# Substitutions in an antibody Fv modelled against a Yersinia lysozyme inhibitor

Target sequence: CSLVQPKNETLHYQCGGTKLTVMQDNKQDKVSLVLDGKQLTLPQVRAASGAKYSDNHYTFWSKGNTAFVERDEKVIINDCRLLTTPNDSILQGEDR

Starting Fv: VH: EVTLKESGPALVKPTQTLTLTCTFSGFSLTTPREEVGWIRQPPGKALEWLANIDHLDEKHYNPSLKNRLTISKDTSKNQVVLTMTNMDPVDTATYYCARILKNTIRVWGQGTMVTVSS VL: DIQMTQSPSSLSASVGDRVTITCLASEDLYNEVAWYQQKPGKAPKLLIYAADRLESGVPSRFSGSGSGTDYTLTISSLQPEDFATYYCQQNAYLPFTFGGGTKVEIK

A model of the two together, with the target as the first chain:
């Protein structure tokens, strides 16, 4: 794969007291995540703002460094913030 | 219970700047799904979207008006402010603020009528 | 900008009639369509979102359908409180755009 972006990117979110790991496939415009012991793969769908991925039951929707997850139109994971890498965390700690 | 209320002048002279404040309750602009926007409706005419602002302070403007519009927020006061410069009689309309959730206008304020006249 | 052509611009109907209102979009909207009801002097009220999903608290006589560029609002049995102006709106692309409205009047 010779796209400008990395083929797969693993994103780590802090969502309140829990963590969410999302594997982003920029080649196929999909994300993969594990919820309730199930592997989900959600294709990208049209949205006027943000990046929305949905399979008719689950939706992962991100804007900038934030995201949320819905199941059947109800928010099940909210207030997700993208975590920095360990190296970025060292630098960010010096900023705030 | 979600409510939004618009406040500002009812009468503005041509060329003046209009400033409208939306005060809302029942939700906060601190979570990812939440946005507040502005829509206007000239008397007897169709609705026109103006602008919205989200929890990240990301702003979107109607391109036909973007040089005239500024939107800002104060999340601690649950307020959003719209400023529109160089008002003209064709800008006479009812101005609504609204809660936008997942790109859908879900709850509208009561609206405030703004007349632009000499 | 997405053009939303709403028809008819007005119609007259009796209580109990089935009413159908159509919006045609200049591009595929992927079901990102909402329908609003507006009574004179009042703010619009959301009826239908995502083309066919009924907003909470809205009577079941209202329904939405359509796909691609063609979307329809149906009132299965018109009630006295349904005499109002109806607007479609696309939320697939910025700027959000609205249809011109359909005024539903008593016959």
């Amino acid at each position: 794969c010779s796209l400008v972006q990395p083929k797969n990117e693993t994103l780590h979110y802090q969502c309140g007291g829990t963590k969410l790991t999302v594997m982003q496939d920029n080649k196929q415009d999909k994300v993969s995540l594990v919820l309730d012991g199930k592997q989900l793969t959600l294709p990208q769908v049209r949205a006027a703002s943000g990046a929305k991925y949905s399979d008719n039951h689950y939706t992962f929707w991100s804007k900038g460094n934030t995201a949320f997850v819905e199941r059947d139109e109800k928010v099940i994971i909210n207030d997700c913030r993208l975590l920095t890498t360990p190296n970025d965390s060292i630098l960010q700690g010096e900023d705030r | 219970e979600v409510t939004l209320k618009e406040s500002g002048p009812a009468l503005v002279k041509p060329t003046q700047t209009l400033t409208l404040t939306c005060t809302f309750s029942g939700f906060s602009l601190t979570t990812p799904r939440e946005e507040v926007g502005w829509i206007r409706q000239p008397p007897g005419k169709a609705l026109e979207w103006l602008a919205n602002i989200d929890h990240l302070d990301e702003k979107h403007y109607n391109p036909s008006l973007k040089n005239r519009l500024t939107i800002s927020k104060d999340t601690s006061k649950n307020q959003v402010v719209l400023t529109m410069t160089n008002m003209d009689p064709v800008d006479t309309a009812t101005y609504y603020c609204a809660r936008i959730l997942k790109n859908t206008i879900r709850v509208w304020g009561q609206g405030t009528m703004v007349t632009v006249s000499s | 900008d997405i053009q939303m052509t709403q028809s008819p611009s007005s119609l007259s109907a009796s209580v109990g009639d089935r009413v159908t209102i159509t919006c045609l979009a200049s591009e595929d909207l992927y079901n990102e369509v909402a329908w609003y009801q507006q009574k004179p002097g009042k703010a619009p009220k959301l009826l239908i979102y995502a083309a066919d999903r009924l907003e909470s608290g809205v009577p079941s006589r209202f329904s939405g359908s359509g796909s691609g560029t063609d979307y329809t609002l149906t009132i299965s049995s018109l009630q006295p409180e349904d005499f109002a102006t109806y607007y479609c709106q696309q939320n697939a692309y910025l700027p959000f755009t609205f249809g011109g409205g359909t005024k539903v009047e008593i016959k």

The target was the membrane-bound lysozyme inhibitor of C-type lysozyme from Yersinia enterocolitica serotype O:8 / biotype 1B. VH faced strands bearing the aromatic residues Trp61 and Phe68, along with Lys63, Thr66 and Val75, and also reached Glu70. VL met the loop containing Arg46 and Ala48, as well as Lys52 and Glu73.

All structures and binding outcomes were predictions drawn from modelled interfaces, not measurements. Numbering is sequential along each chain. Binder residues are marked VH or VL, and unmarked residues belong to the target. Each candidate was made from, and compared with, the best design so far, termed the baseline.

## Candidate 1

VH Thr30Asp was predicted to bind worse and was dropped. The threonine, in CDR-H1, had made no stable contact with the target, and the variant could not be placed reliably, so the contacts did not explain the loss.

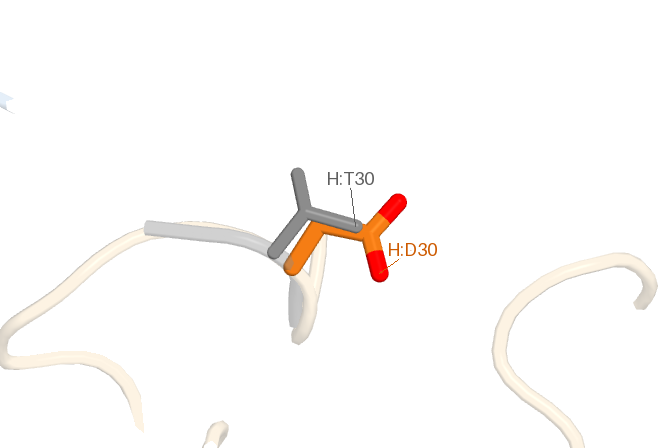
VH Thr30Asp, with the old side chain gray and the new one orange; target residues, blue in other close-ups, are too distant to appear. Throughout, dashed lines are the polar contacts of just the one model drawn; the description keeps to bonds found in a majority of the models.

## Candidate 2

VH Leu56Asn and Asn103Ser, with VL Asn91Thr and Phe96Leu, were predicted to destabilize the complex greatly and were discarded. VH Leu56 had rested against Lys63 and Thr66, while VH Asn103 had hydrogen-bonded to Ser49 and contacted Ala48 and Trp61. VL Phe96 and, marginally, VL Asn91 had also met Ala48. No dependable pose emerged, but the smaller or more polar replacements may have loosened this packing.

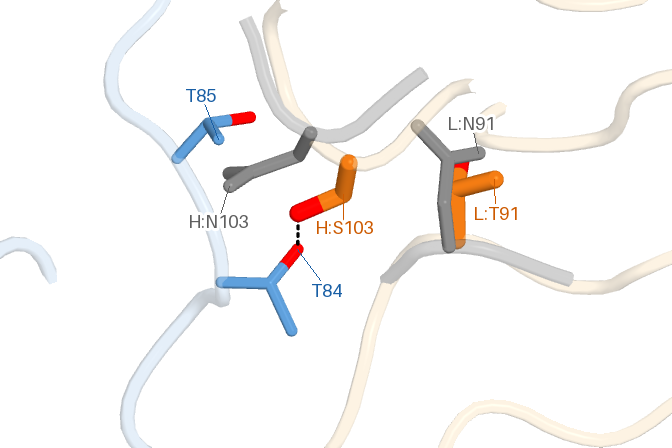
VH Asn103Ser and VL Asn91Thr with target Thr84 and Thr85, the old binder overlaid on the new pose.

## Candidate 3

With VH Asn103Phe, predicted affinity decreased sharply, and the baseline stood. The variant's pose was uncertain. Phenylalanine cannot reproduce this CDR-H3 asparagine's hydrogen bond to Ser49, and its ring may have been too large for the space beside Ala48 and Trp61.

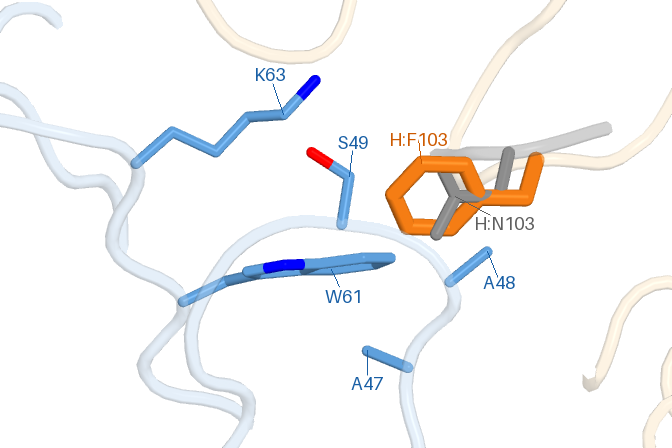
VH Asn103Phe with target Ala48, Ser49 and Trp61.

## Candidate 4

A candidate combining VH Leu56Glu and Asn103Tyr with VL Tyr30Trp and Tyr93Gln was predicted to bind far worse and was set aside. Both VL tyrosines had lain against Arg46, whose flat, cationic guanidinium group suits aromatic neighbours. The VH substitutions replaced a nonpolar contact with a charge and the amide beside Ser49 with a ring. No reliable structure was obtained, and no single substitution could be blamed.

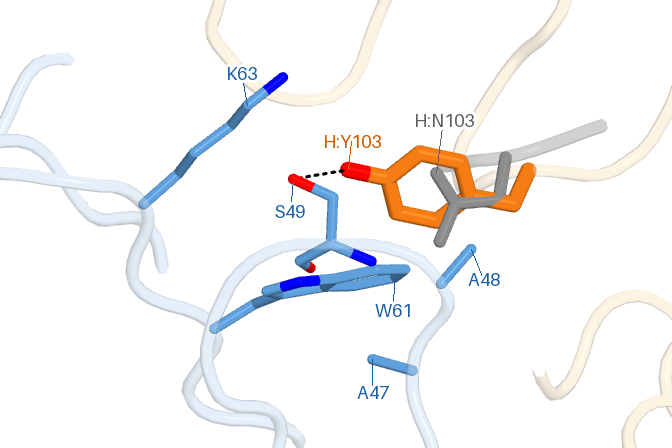
VH Asn103Tyr with target Ala48, Ser49 and Trp61.

## Candidate 5

VL Tyr93Trp was predicted to destabilize the complex severely and was rejected. The CDR-L3 tyrosine had packed against Arg46, whereas the tryptophan variant gave no trustworthy pose. Aromatic character alone seemed insufficient here; ring size or shape may also have mattered.

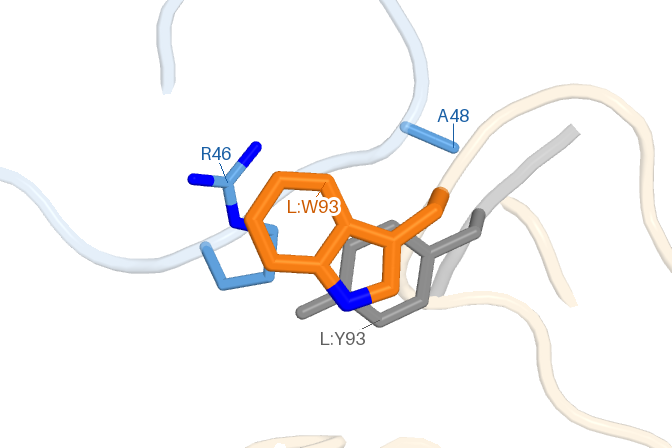
VL Tyr93Trp with target Arg46 and Ala48.

## Candidate 6

VL Leu94Tyr was predicted to stabilize the complex and entered the baseline. Both side chains contacted Ala48 from CDR-L3, but a flat ring may have covered its methyl group better. Elsewhere, the VH Pro32 backbone gained a hydrogen bond to Lys63, VH His55 packed against that lysine, and VL Tyr49 against Glu73, suggesting that the wider interface had adjusted.

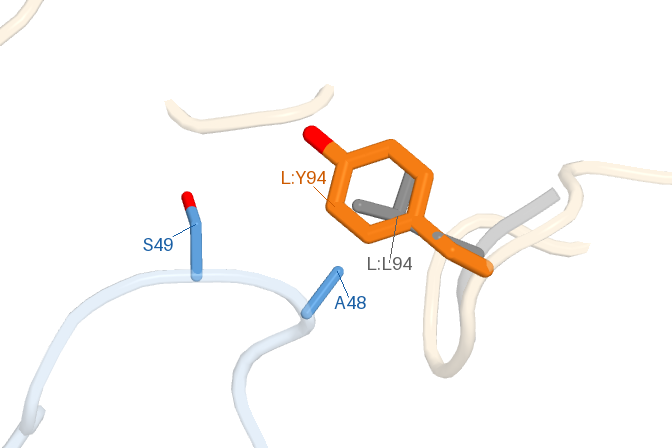
VL Leu94Tyr with target Ala48 and Ser49.

## Candidate 7

VL Arg53Lys left predicted affinity essentially unchanged and was not adopted. Lysine preserved the CDR-L2 arginine's packing and salt bridge with Glu73, so either cation appeared adequate. VH Leu56 gained contact with Thr66, while VH His55 lost its packing against Lys63.

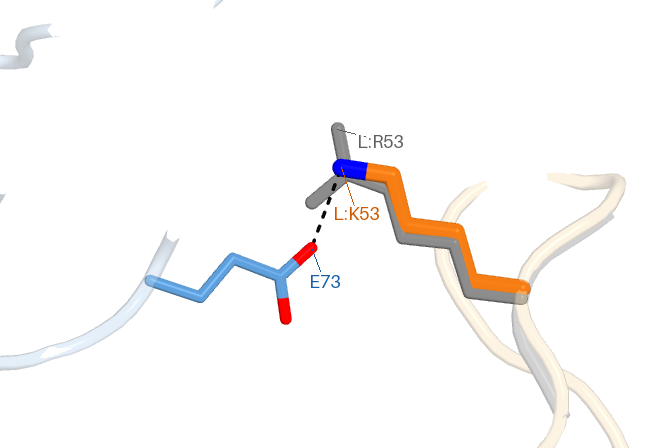
VL Arg53Lys with target Glu73.

## Candidate 8

VH Arg33Met, Glu35Gln, Asp54Glu and His55Asn together decreased predicted affinity greatly and were discarded. The first two removed the charges behind salt bridges to Glu70 and Lys63, respectively. VH His55 had contacted Lys63 and hydrogen-bonded to Thr66, whereas VH Asp54 had no consistent partner. Lost charge pairing was a plausible cause, although the variant could not be positioned with confidence.

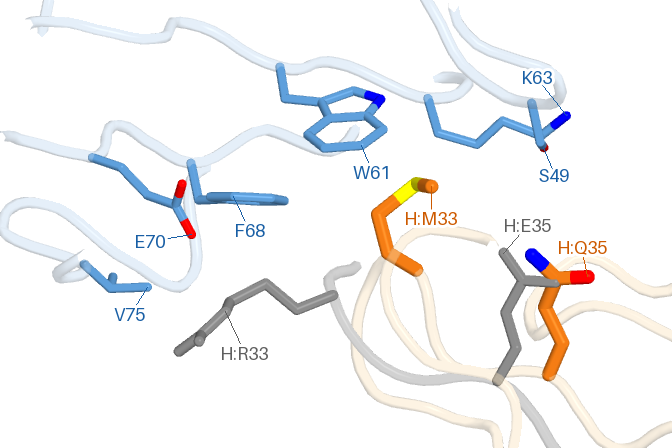
VH Arg33Met and Glu35Gln with target Lys63, Phe68 and Glu70.

## Candidate 9

With VH Pro32Tyr and Asn103Tyr plus VL Arg53Lys and Tyr93Ala, the Fv was predicted to bind far worse, and the baseline was retained. The compact VH Pro32 had fitted against Ala67 and Phe68, and VH Asn103 had hydrogen-bonded to Ser49 and the Ala48 backbone. Tyrosines may have crowded both sites, while VL Ala93 offered Arg46 no ring. No reliable pose was available to check this reading.

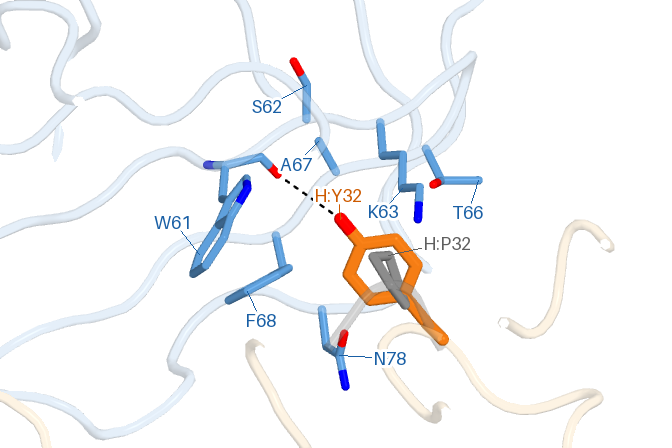
VH Pro32Tyr with target Lys63, Ala67 and Phe68.

## Candidate 10

VH Thr31Asn, Arg33Ala, Leu101Glu and Lys102Gly increased predicted affinity, and all were carried forward. VH positions 33 and 102 both gave up salt bridges to Glu70, and the glycine only grazed Trp61 and Phe68, where the lysine had packed. However, VH Ala33 contacted Phe68 and Val75, and its backbone hydrogen-bonded to Asn78. VH Asn31 and VH Glu101, at previously unengaged positions, reached Asn78 and Val75, respectively.

The VH Thr30 backbone also gained a hydrogen bond to Arg81, although those from VH Pro32 to Lys63 and VL Tyr49 to Glu73 disappeared. Removing long side chains may have let CDR-H1 settle closer to the target, but the gain could be assigned only to the group.

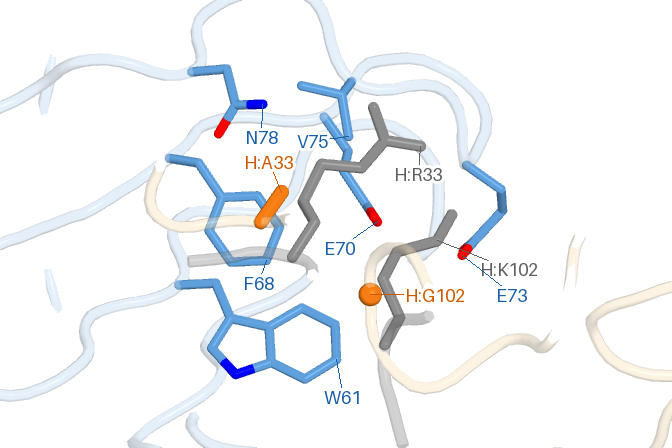
VH Arg33Ala and Lys102Gly with target Trp61, Phe68, Glu70, Val75 and Asn78.

## Candidate 11

The reversion VH Gly102Lys probably decreased predicted affinity and was not kept. Lysine recovered its Trp61 contact and Glu70 salt bridge and hydrogen-bonded to the Glu73 backbone. Meanwhile, VH Thr30 lost its bond to Arg81, and VH Asn31 and Pro32 their packing against Asn78 and Thr66. The local gains may have come at the expense of CDR-H1.

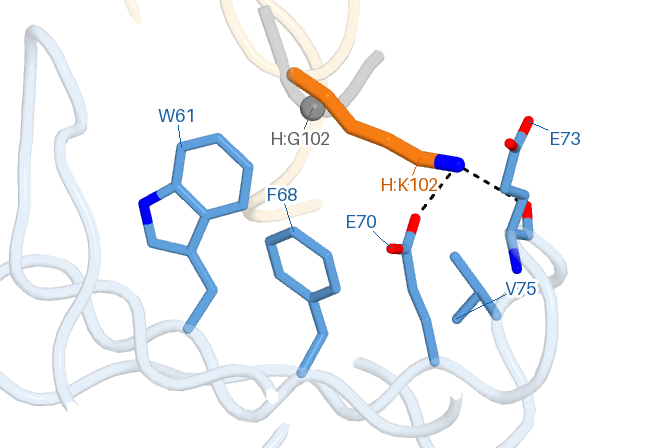
VH Gly102Lys with target Trp61, Glu70 and Glu73.

## Candidate 12

VH Leu56Asp and Gly102Lys, with VL Asn91Thr and Tyr94Leu, were predicted to destabilize the complex greatly and were dropped. VH Asp56 exchanged packing against Lys63 for a salt bridge to Arg81, and VH Lys102 paired with Glu70. Both VL positions kept similar contact with Ala48. CDR-H1 again lost contacts with Asn78 and Arg81, which, together with reversal of the favorable VL Leu94Tyr substitution, may have outweighed the new charge pairs.

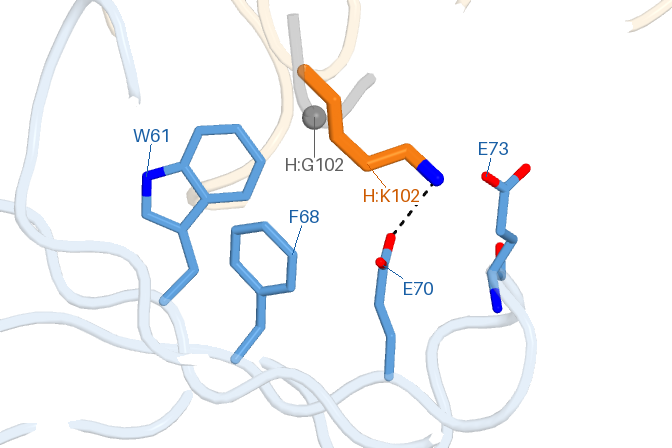
VH Gly102Lys with target Trp61, Phe68, Glu70 and Glu73.

## Candidate 13

VL Glu32Tyr was predicted to bind about as well as the baseline, which remained in place. The CDR-L1 salt bridge to Lys52 became a hydrogen bond, and the tyrosine also lay against Arg46 and bonded to its backbone. These contacts apparently offset the lost charge pair.

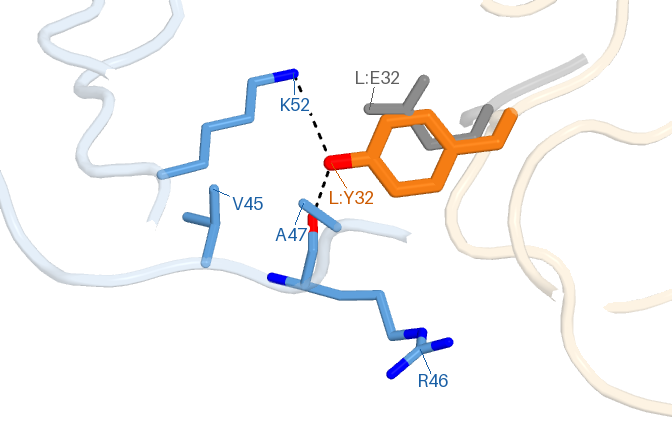
VL Glu32Tyr with target Arg46 and Lys52.

## Candidate 14

VH Glu34Asp was predicted to stabilize the complex slightly and joined the baseline. Both carboxylates hydrogen-bonded to Asn78, though the shorter one may have seated CDR-H1 a little better. VH Pro32 regained its backbone bond to Lys63 but lost contact with Asp79, and VL Glu55 lost a salt bridge to Lys74.

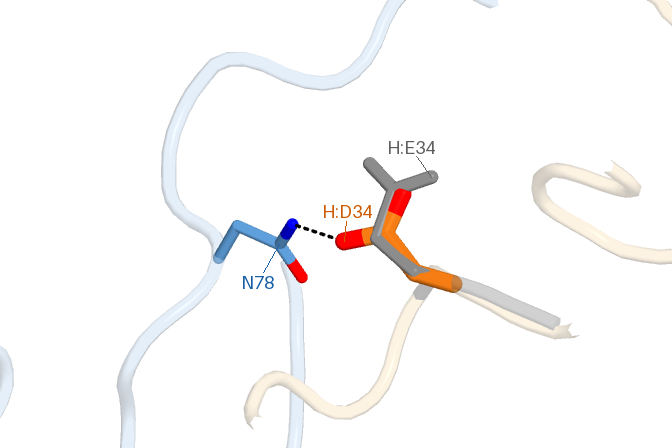
VH Glu34Asp with target Asn78.

## Candidate 15

When VH Glu35Asp and Gly102Lys were combined with VL Glu32Leu and Arg53Lys, predicted affinity decreased, and none was retained. VH Asp35 still paired with Lys63, and VL Lys53 paired with Glu73, but VL Leu32 traded the Lys52 salt bridge for packing against Arg46. VH Lys102 reached Glu70 while CDR-H1 shed contacts with Thr66, Asn78 and Arg81. The losses on either chain could have contributed.

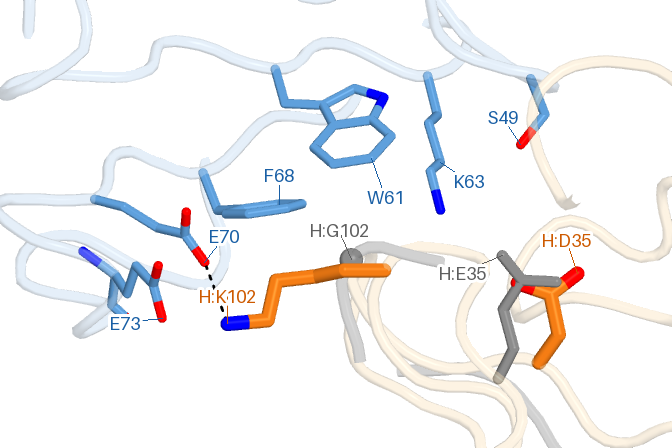
VH Gly102Lys and Glu35Asp with target Trp61, Lys63 and Glu70.

## Candidate 16

VH Gly102Phe was predicted to bind far worse and was rejected. Glycine had only skimmed Trp61 and Phe68. Although a phenyl ring could in principle stack with them, no credible pose resulted, suggesting that this part of CDR-H3 had little room for rigid bulk.

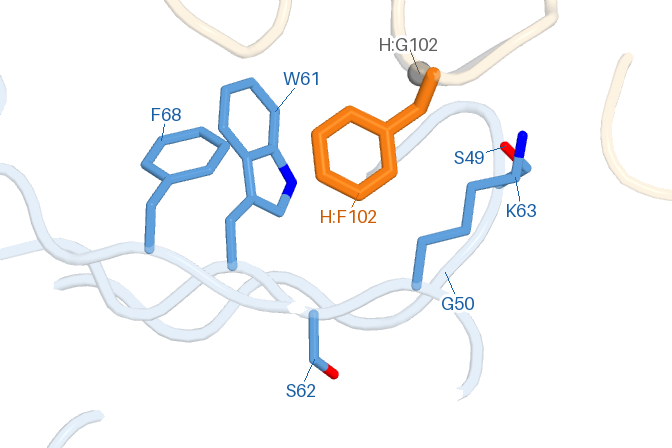
VH Gly102Phe with target Trp61, Lys63 and Phe68, the old binder overlaid on the new pose.

## Candidate 17

VL Ala92Glu caused a large decrease in predicted affinity, leaving the baseline intact. Glutamate kept the backbone hydrogen bond to Arg46 and added packing and a salt bridge. However, VL Tyr30 lost contact with Arg46, VH Asn103 lost its bond to Ser49, and VL Glu32 came near the similarly charged Glu73. Accommodating the larger side chain may have disturbed its surroundings more than the salt bridge repaid.

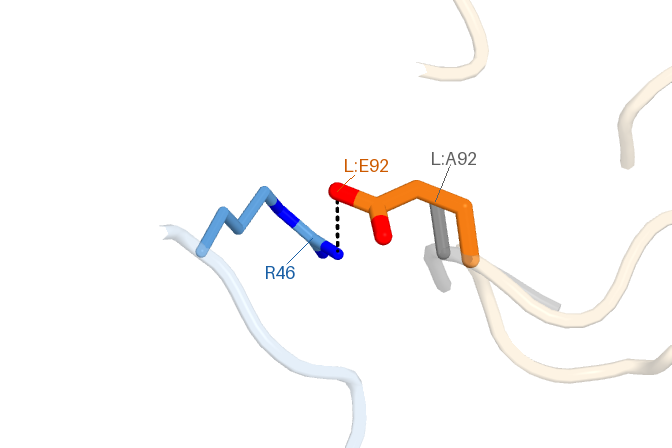
VL Ala92Glu with target Arg46.

## Candidate 18

VH Glu35Asp, Leu56Asn, Gly102Lys and Asn103Asp made no appreciable difference to predicted affinity and were not adopted. VH Asp35 kept the Lys63 salt bridge, VH Asn56 remained peripheral, and VH Lys102 paired with Glu70. VH Asp103 preserved the Ser49 and Trp61 contacts and added hydrogen bonds to the backbone of Ala48 and Ser49. These may have balanced the packing that CDR-H1 lost against Val75 and Asn78.

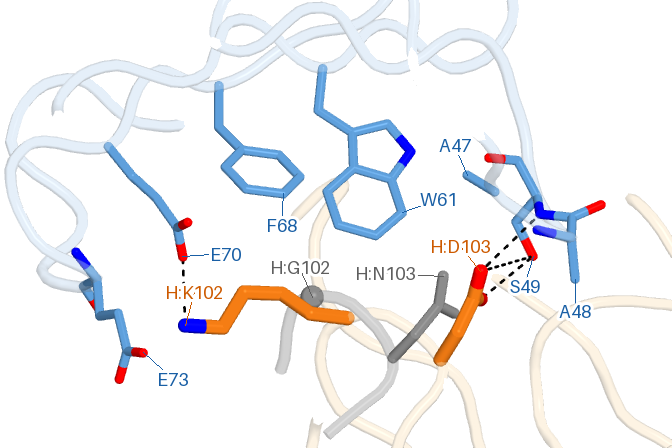
VH Asn103Asp and Gly102Lys with target Ala48, Ser49, Trp61 and Glu70.

## Final design

Candidate 14 was the best overall and was predicted to bind far better than the starting Fv, with moderate confidence in its modelled interface. It carried VH Thr31Asn, Arg33Ala, Glu34Asp, Leu101Glu and Lys102Gly, together with VL Leu94Tyr.

Final Fv: VH: EVTLKESGPALVKPTQTLTLTCTFSGFSLTNPADEVGWIRQPPGKALEWLANIDHLDEKHYNPSLKNRLTISKDTSKNQVVLTMTNMDPVDTATYYCARIEGNTIRVWGQGTMVTVSS VL: DIQMTQSPSSLSASVGDRVTITCLASEDLYNEVAWYQQKPGKAPKLLIYAADRLESGVPSRFSGSGSGTDYTLTISSLQPEDFATYYCQQNAYYPFTFGGGTKVEIK

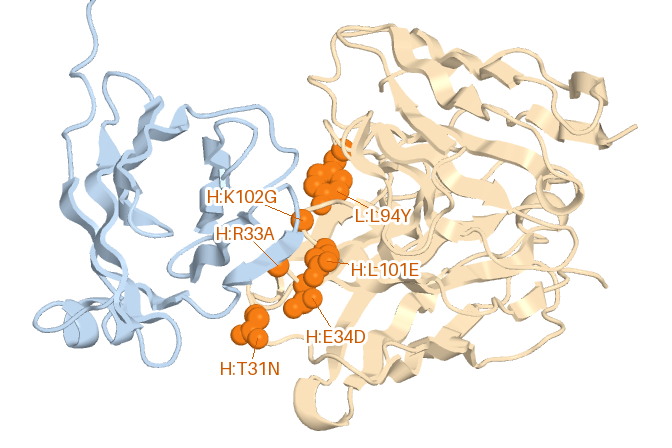
The final complex, with the target pale blue, the binder pale orange and side chains differing from the start as orange spheres.

## What the target wants from a binder

The predictions favored a CDR-H1 lying close against Phe68, Val75, Asn78 and Arg81, with compact VH Pro32 and Ala33, backbone hydrogen bonds, and aspartate slightly preferred at VH 34. In CDR-H3, they favored glycine at VH 102 and asparagine at VH 103, beside Ser49 and Trp61; the similarly shaped aspartate was tolerated at VH 103 in one combination.

The best model covered Arg46 and Ala48 with tyrosines at VL 30, 93 and 94 and paired Lys63 with an acid at VH 35. Arginine or lysine at VL 53 suited Glu73, and glutamate or tyrosine at VL 32 suited Lys52.

The predictions argued against phenylalanine at VH 102 or 103, tryptophan at VL 93, glutamate at VL 92 and aspartate at VH 30. Added salt bridges brought no predicted benefit when existing packing and hydrogen bonds were lost alongside them.